Biochemist: The target is a bacterial UPF0033 domain-containing protein: MKNEVKIDRVLDLRGWSCPWCIVKTRSWLSRMKPGQILELFGTDPEALKNLPSILKNGNDRIIEVKKYPDYHRLLIRRG

The starting binder is a nanobody, numbered sequentially rather than by an antibody scheme: QVQLVESGGGLVQAGGSLTLSCVASGRTSSLVPMGWFRQAPGKEREFVAAISLVLDTTNYADSVKGRFTISRDDAKNTVYLQMNSLKPEETAVYYCAAANFWREDLDSDDYDYWGQGTQVTVSS

A model of the two together, with the target as the first chain:
Amino acid sequence: MKNEVKIDRVLDLRGWSCPWCIVKTRSWLSRMKPGQILELFGTDPEALKNLPSILKNGNDRIIEVKKYPDYHRLLIRRG
Amino acid sequence: QVQLVESGGGLVQAGGSLTLSCVASGRTSSLVPMGWFRQAPGKEREFVAAISLVLDTTNYADSVKGRFTISRDDAKNTVYLQMNSLKPEETAVYYCAAANFWREDLDSDDYDYWGQGTQVTVSS
Repeated sequence: MKNEVKIDRVLDLRGWSCPWCIVKTRSWLSRMKPGQILELFGTDPEALKNLPSILKNGNDRIIEVKKYPDYHRLLIRRG
Repeated sequence: QVQLVESGGGLVQAGGSLTLSCVASGRTSSLVPMGWFRQAPGKEREFVAAISLVLDTTNYADSVKGRFTISRDDAKNTVYLQMNSLKPEETAVYYCAAANFWREDLDSDDYDYWGQGTQVTVSS
């Protein structure tokens, strides 16, 4: 049985290149309260390569990943 | 448009080992998790192991932890399941599965692509 995830903030970075995509993502997460969910859209594959390791030492967690033909969607829970 | 083909199944004595392979073809760059499920006669399909190709994490059913290892070879679009210390109750058809979606607690309904299955028989 799947649980629905409530989205608190949406950040659409499709078309943006890293490292700016990562800087923006961290900035938005830093303004969120623990437990809130960020929905992140992007196109630069470097975000998928680097966000897991960048978030690893903190309490923020990637909880969903979906790849579409031309972009990706992530859900990140603020720790 | 992803095809998955399993291989490596067969007959093995209890305590023995087998390595299963799953080769993905088609739009493999869209895949996020790849993993293995198994189904014994008269039972529901159950999760065995999965690997996230994006998060670089592995996950195992409790019943196989320490005995089974999932790994990948990106150059060959292949995922492997090394099965050691096999038990007779692990006799089943083993299926490779994949999806373009990952979350914690994926179940079989979350996987979009399935292979045909490979039979593993562990004799007493």

Where do they meet?

Structural biologist: Mainly along the target's I62–K67 strand. The nanobody's CDR3 pairs backbones with it through N100 and W102, CDR1 meets target V65 and K67, and CDR2 reaches helical target residues L48 and P52. All structures and binding changes here are computed, not measured.

Biochemist: The first trial is T57D, in CDR2.

Structural biologist: The modelled interface is essentially unchanged, so the starting design remains the running best. Neither side chain contacts the target steadily.

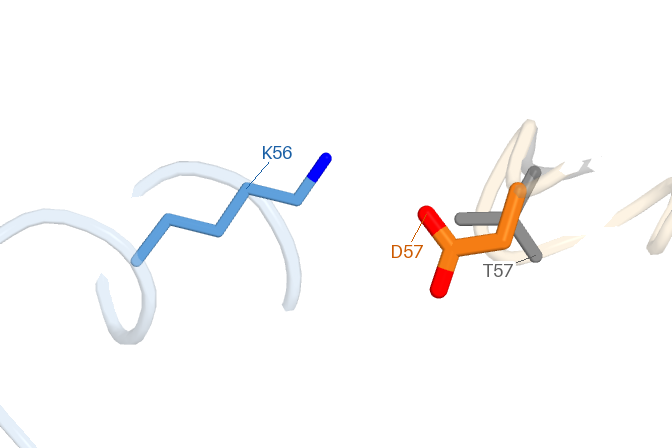
T57D near target K56, with the old side chain gray, the new one orange and target residues blue. The close-ups each come from a single predicted structure, whose polar contacts are dashed; only those that persist from model to model count as bonds in the text.

Biochemist: What about V32Q+D110F, in CDR1 and CDR3?

Structural biologist: It scores far below the running best, with no reliable binding arrangement. V32 lies against target V65 and K67, whereas D110 has no stable partner. Polar glutamine may spoil that packing, though the replacements aren't separated.

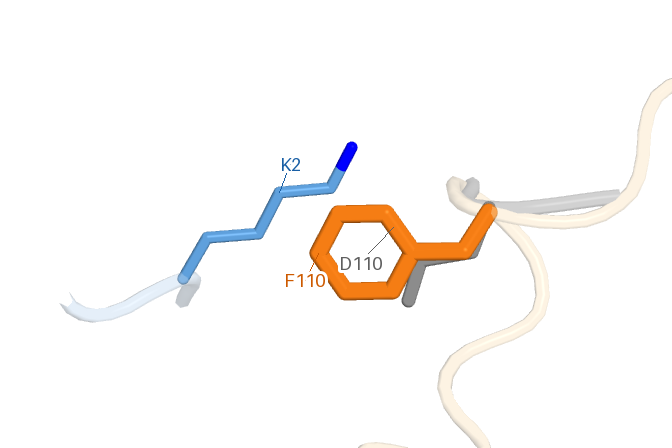
D110F near target K2, overlaid on the earlier design's pose.

Biochemist: And S29E+V32E, both in CDR1?

Structural biologist: The modelled interface deteriorates. The glutamates only graze target K67 and V65, and both S29 and N100 lose their hydrogen bonds with K67. New CDR2 packing apparently cannot compensate.

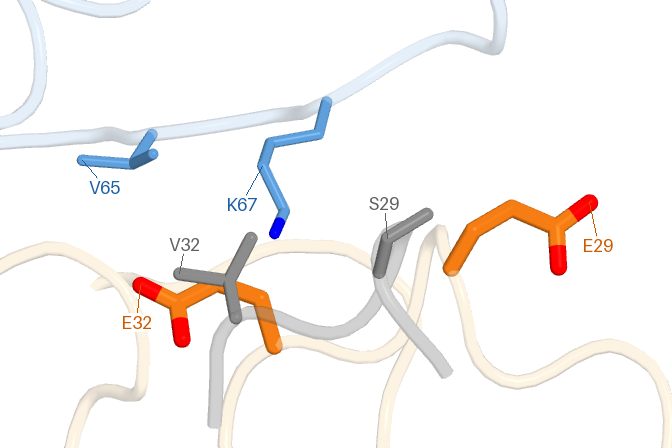
S29E+V32E beside target V65 and K67.

Biochemist: R103K+D110Y, in CDR3?

Structural biologist: That is predicted to be tolerated, without displacing the running best. Lysine keeps arginine's positive charge and its packing against target E64. It gives up target K2, which Y110 just brushes.

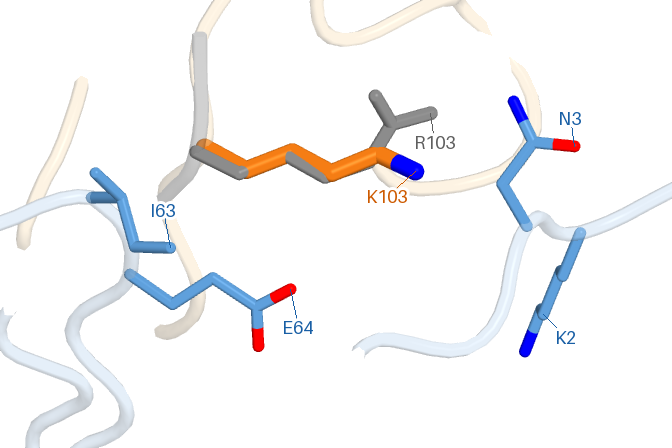
R103K with target K2 and E64.

Biochemist: S29D+V54E, in CDR1 and CDR2?

Structural biologist: The modelled interface improves, making this the running best. D29 retains the backbone hydrogen bond to target K67, while position 54 trades packing on target L48 for a salt bridge with K67. Negative charge near that lysine plausibly helps, but neither replacement can claim the credit alone.

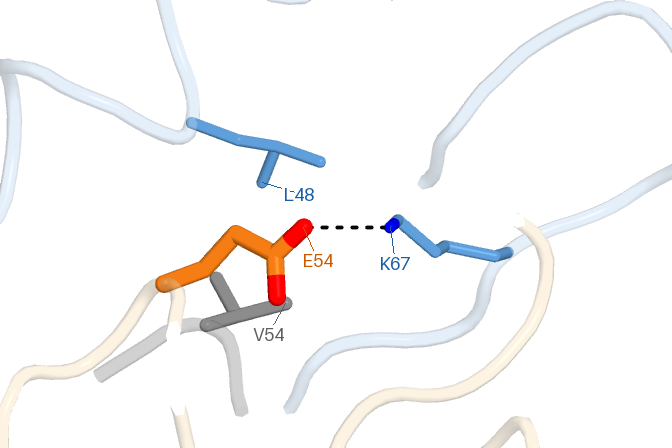
V54E with target L48 and K67.

Biochemist: F101W+D107N, in CDR3?

Structural biologist: The pair is predicted to destabilize the complex. Tryptophan still rests on target E64 and K66, but neutral N107 loses aspartate's salt bridge with target K2. Either added bulk or lost charge could be responsible.

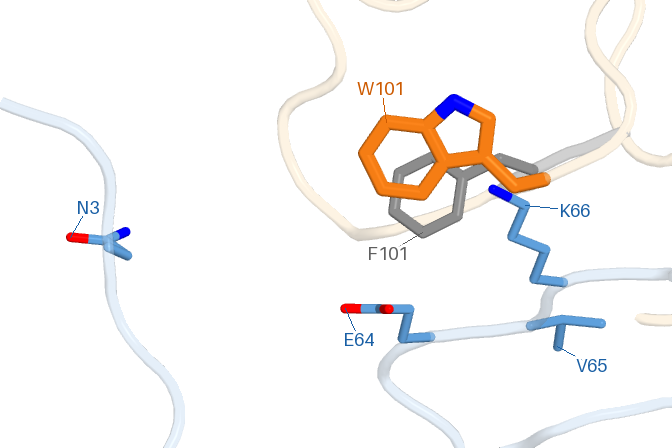
F101W beside target E64 and K66.

Biochemist: S30E+W102V, in CDR1 and CDR3?

Structural biologist: This is predicted to be severely damaging, leaving no credible pose. S30 only skims target K67, but W102 covers target I62 through V65 and pairs with the V65 backbone. Valine offers much less surface, making it the likelier cause.

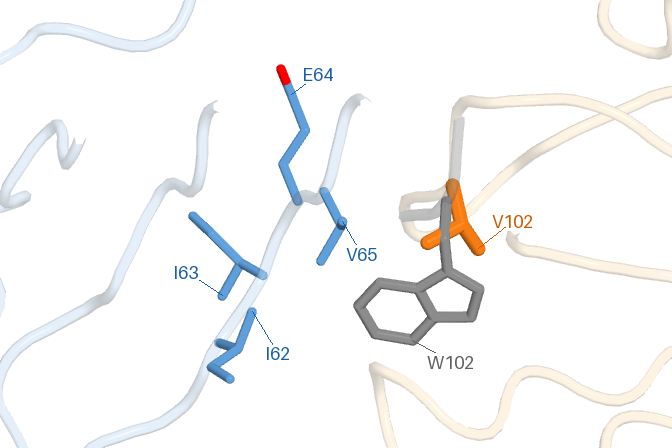
W102V against target I62 through V65.

Biochemist: S30E+E54L, in CDR1 and CDR2?

Structural biologist: It scores below the running best. Leucine exchanges the salt bridge to target K67 for hydrophobic contact with target L48, P52 and V65, while neighbouring L55 loses target I62 and V65. E30 makes only glancing contacts. The pose survives with E30, which further implicates W102V in the previous trial.

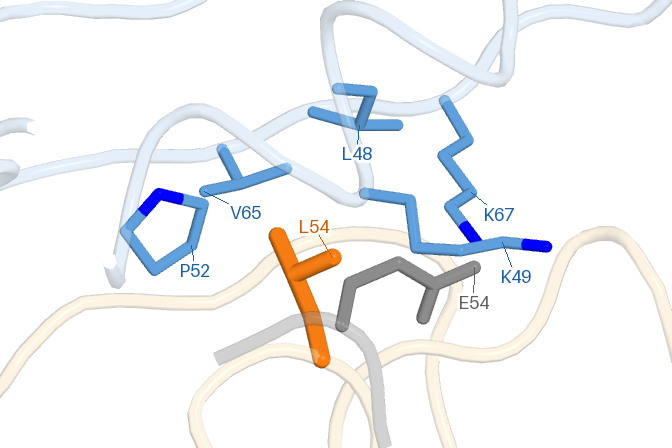
E54L among target L48, P52, V65 and K67.

Biochemist: F101V+D107E, in CDR3?

Structural biologist: The modelled interface holds level, and the running best stays. Valine meets target E64 and K66 as phenylalanine does, suggesting a ring is optional. E107 drops the salt bridge with target K2, so that looks dispensable too.

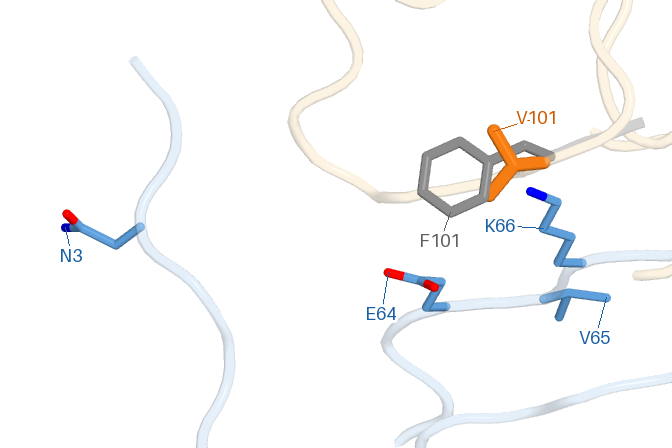
F101V beside target E64 and K66.

Biochemist: N100W+W102V, also in CDR3?

Structural biologist: The modelled interface deteriorates drastically, with no dependable pose. N100 hydrogen-bonds to target K66 and pairs backbones with K67; W102 pairs with target V65. Enlarging one side chain and shrinking the other probably unsettles this strand pairing.

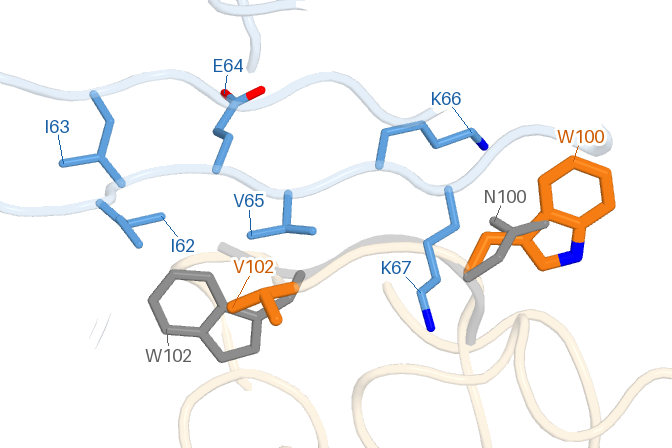
N100W+W102V along target I62 through K67, overlaid on the earlier design's pose.

Biochemist: R103W alone, in the same loop?

Structural biologist: It is predicted to be highly damaging, and the nanobody cannot be placed reliably. Arginine lies against target E64 and K2, despite sharing K2's charge. Since lysine is tolerated, a flexible, positive chain probably suits acidic E64 better than a rigid ring.

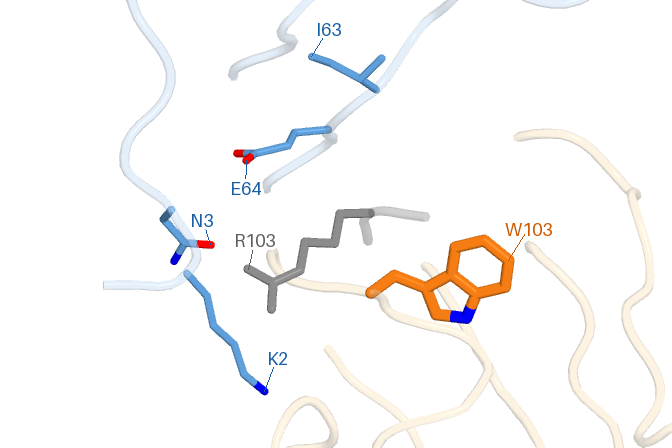
R103W near target K2 and E64, overlaid on the earlier design's pose.

Biochemist: And N100L, in CDR3?

Structural biologist: It scores far below the running best. The hydrogen bonds with target K66 and K67 disappear, and F101 and R103 lose target E64. Leucine is similar in size to asparagine, so the polar amide seems to help seat the loop.

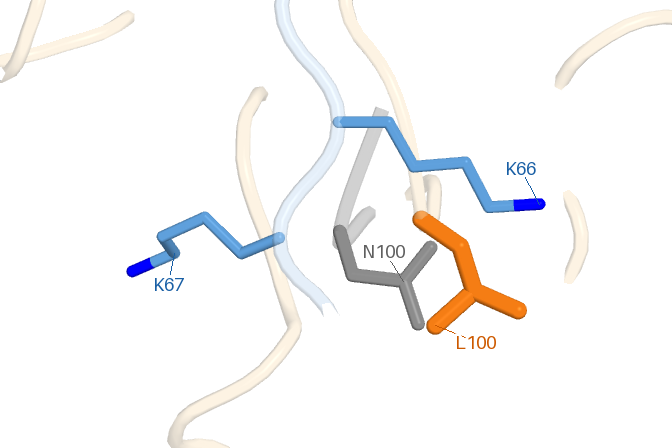
N100L beside target K66 and K67.

Biochemist: S30L, in CDR1?

Structural biologist: This is predicted to stabilize the complex and becomes the running best. Where serine merely brushes target K67, leucine reaches P69 in the target's adjoining loop, and proline's nonpolar ring is a natural partner. N100 also gains a hydrogen bond to the K67 backbone.

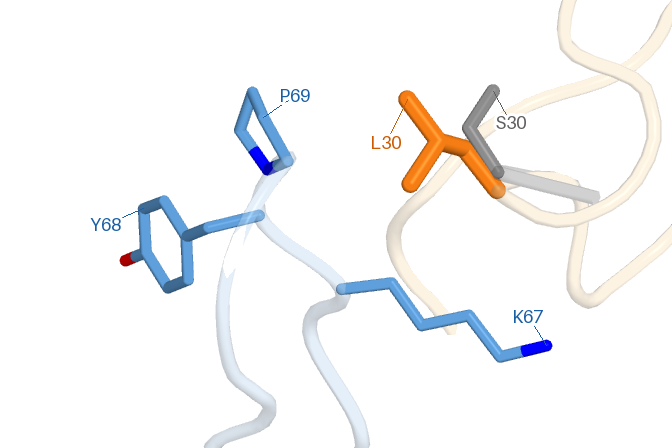
S30L with target K67, Y68 and P69.

Biochemist: E54V+S108T, in CDR2 and CDR3?

Structural biologist: The modelled interface deteriorates. Valine swaps the salt bridge with target K67 for packing on target L48 and V65, while L55 and W102 lose their packing against V65. Position 108 has no lasting target contact either way, though an indirect effect is possible.

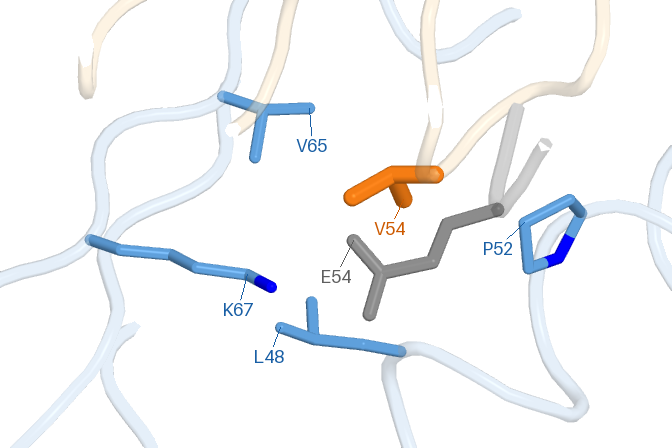
E54V with target L48, V65 and K67.

Biochemist: P33A+F101W, in CDR1 and CDR3?

Structural biologist: The prediction is strong destabilization of the complex, with no trustworthy pose. F101 sits on target E64 and K66. P33 has no consistent target contact, but its rigidity may shape CDR1.

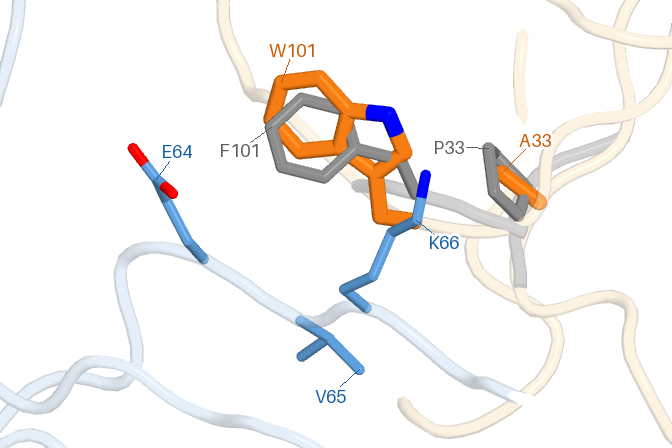
P33A+F101W near target E64 and K66, overlaid on the earlier design's pose.

Biochemist: What does F101W do by itself?

Structural biologist: It scores below the running best. Tryptophan keeps target K66 but loses E64, and W102 loses its packing on target V65, suggesting the ring is too bulky. The milder setback implies that P33A adds to the previous trial's damage.

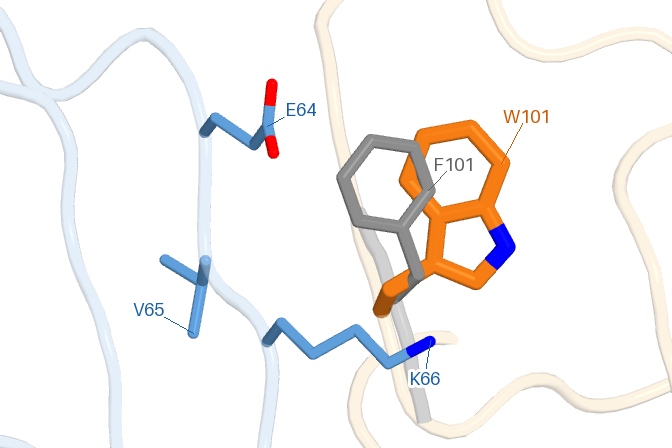
F101W with target E64, V65 and K66.

Biochemist: S52N+E54V, both in CDR2?

Structural biologist: The pair is predicted to be advantageous and becomes the running best. V54 again exchanges the salt bridge for target L48 and V65, and L30 spreads onto target K67 and Y68. Neither S52 nor N52 steadily touches the target. Since E54V scores lower when paired with S108T, N52 may help indirectly, but the contacts don't settle why.

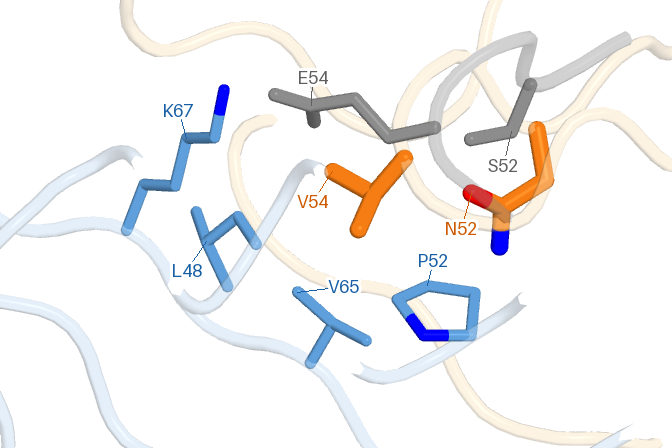
S52N+E54V near target L48, P52, V65 and K67.

Biochemist: L30S+N100R, in CDR1 and CDR3?

Structural biologist: The modelled interface deteriorates sharply, and the nanobody shifts position. Serine gives up leucine's packing across target K67, Y68 and P69. R100 keeps the backbone bond with K67 but brings positive charge beside two target lysines. Both replacements may contribute.

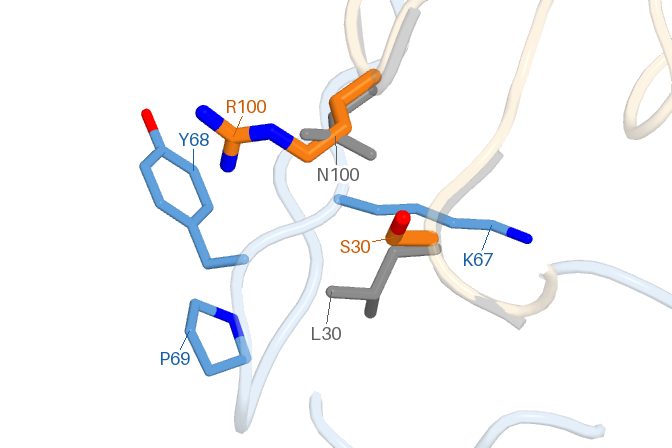
L30S+N100R near target K67, Y68 and P69.

Biochemist: Which design is best overall?

Structural biologist: The one carrying S29D+S30L+S52N, with position 54 back to valine. Its interface is confidently predicted and scores far above the start: QVQLVESGGGLVQAGGSLTLSCVASGRTDLLVPMGWFRQAPGKEREFVAAINLVLDTTNYADSVKGRFTISRDDAKNTVYLQMNSLKPEETAVYYCAAANFWREDLDSDDYDYWGQGTQVTVSS

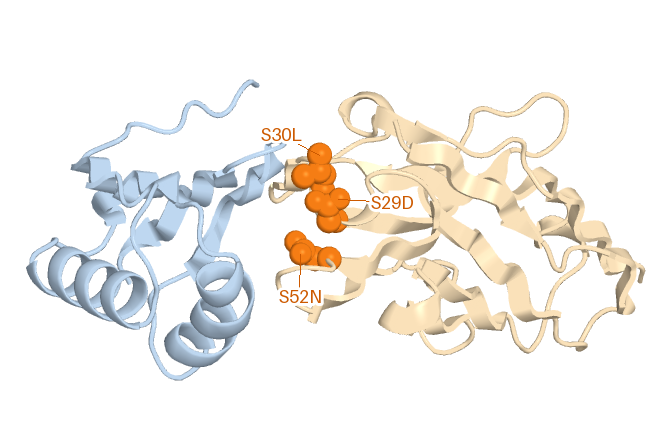
The final complex, with the target pale blue, the binder pale orange and side chains differing from the start as orange spheres.

Biochemist: What does this target want from a binder?

Structural biologist: The predictions favor a CDR3 paired with the target's strand: small, polar N100 at K67, broad W102 across I63 to V65, a hydrophobic residue no larger than phenylalanine at 101, and arginine or lysine at 103 beside target E64.

Around that core, they favor leucine at 30 against target P69, compact V32 against target V65 and K67, and D29 hydrogen-bonded to K67. L55 covers target P52 and I62, while 54 takes valine or glutamate depending on the accompanying replacements.

They disfavor tryptophan at 101 or 103 and leucine at 100. With less certainty, because these come paired with other replacements, they also argue against tryptophan or arginine at 100, polar residues at 32, shrinking W102 and removing P33.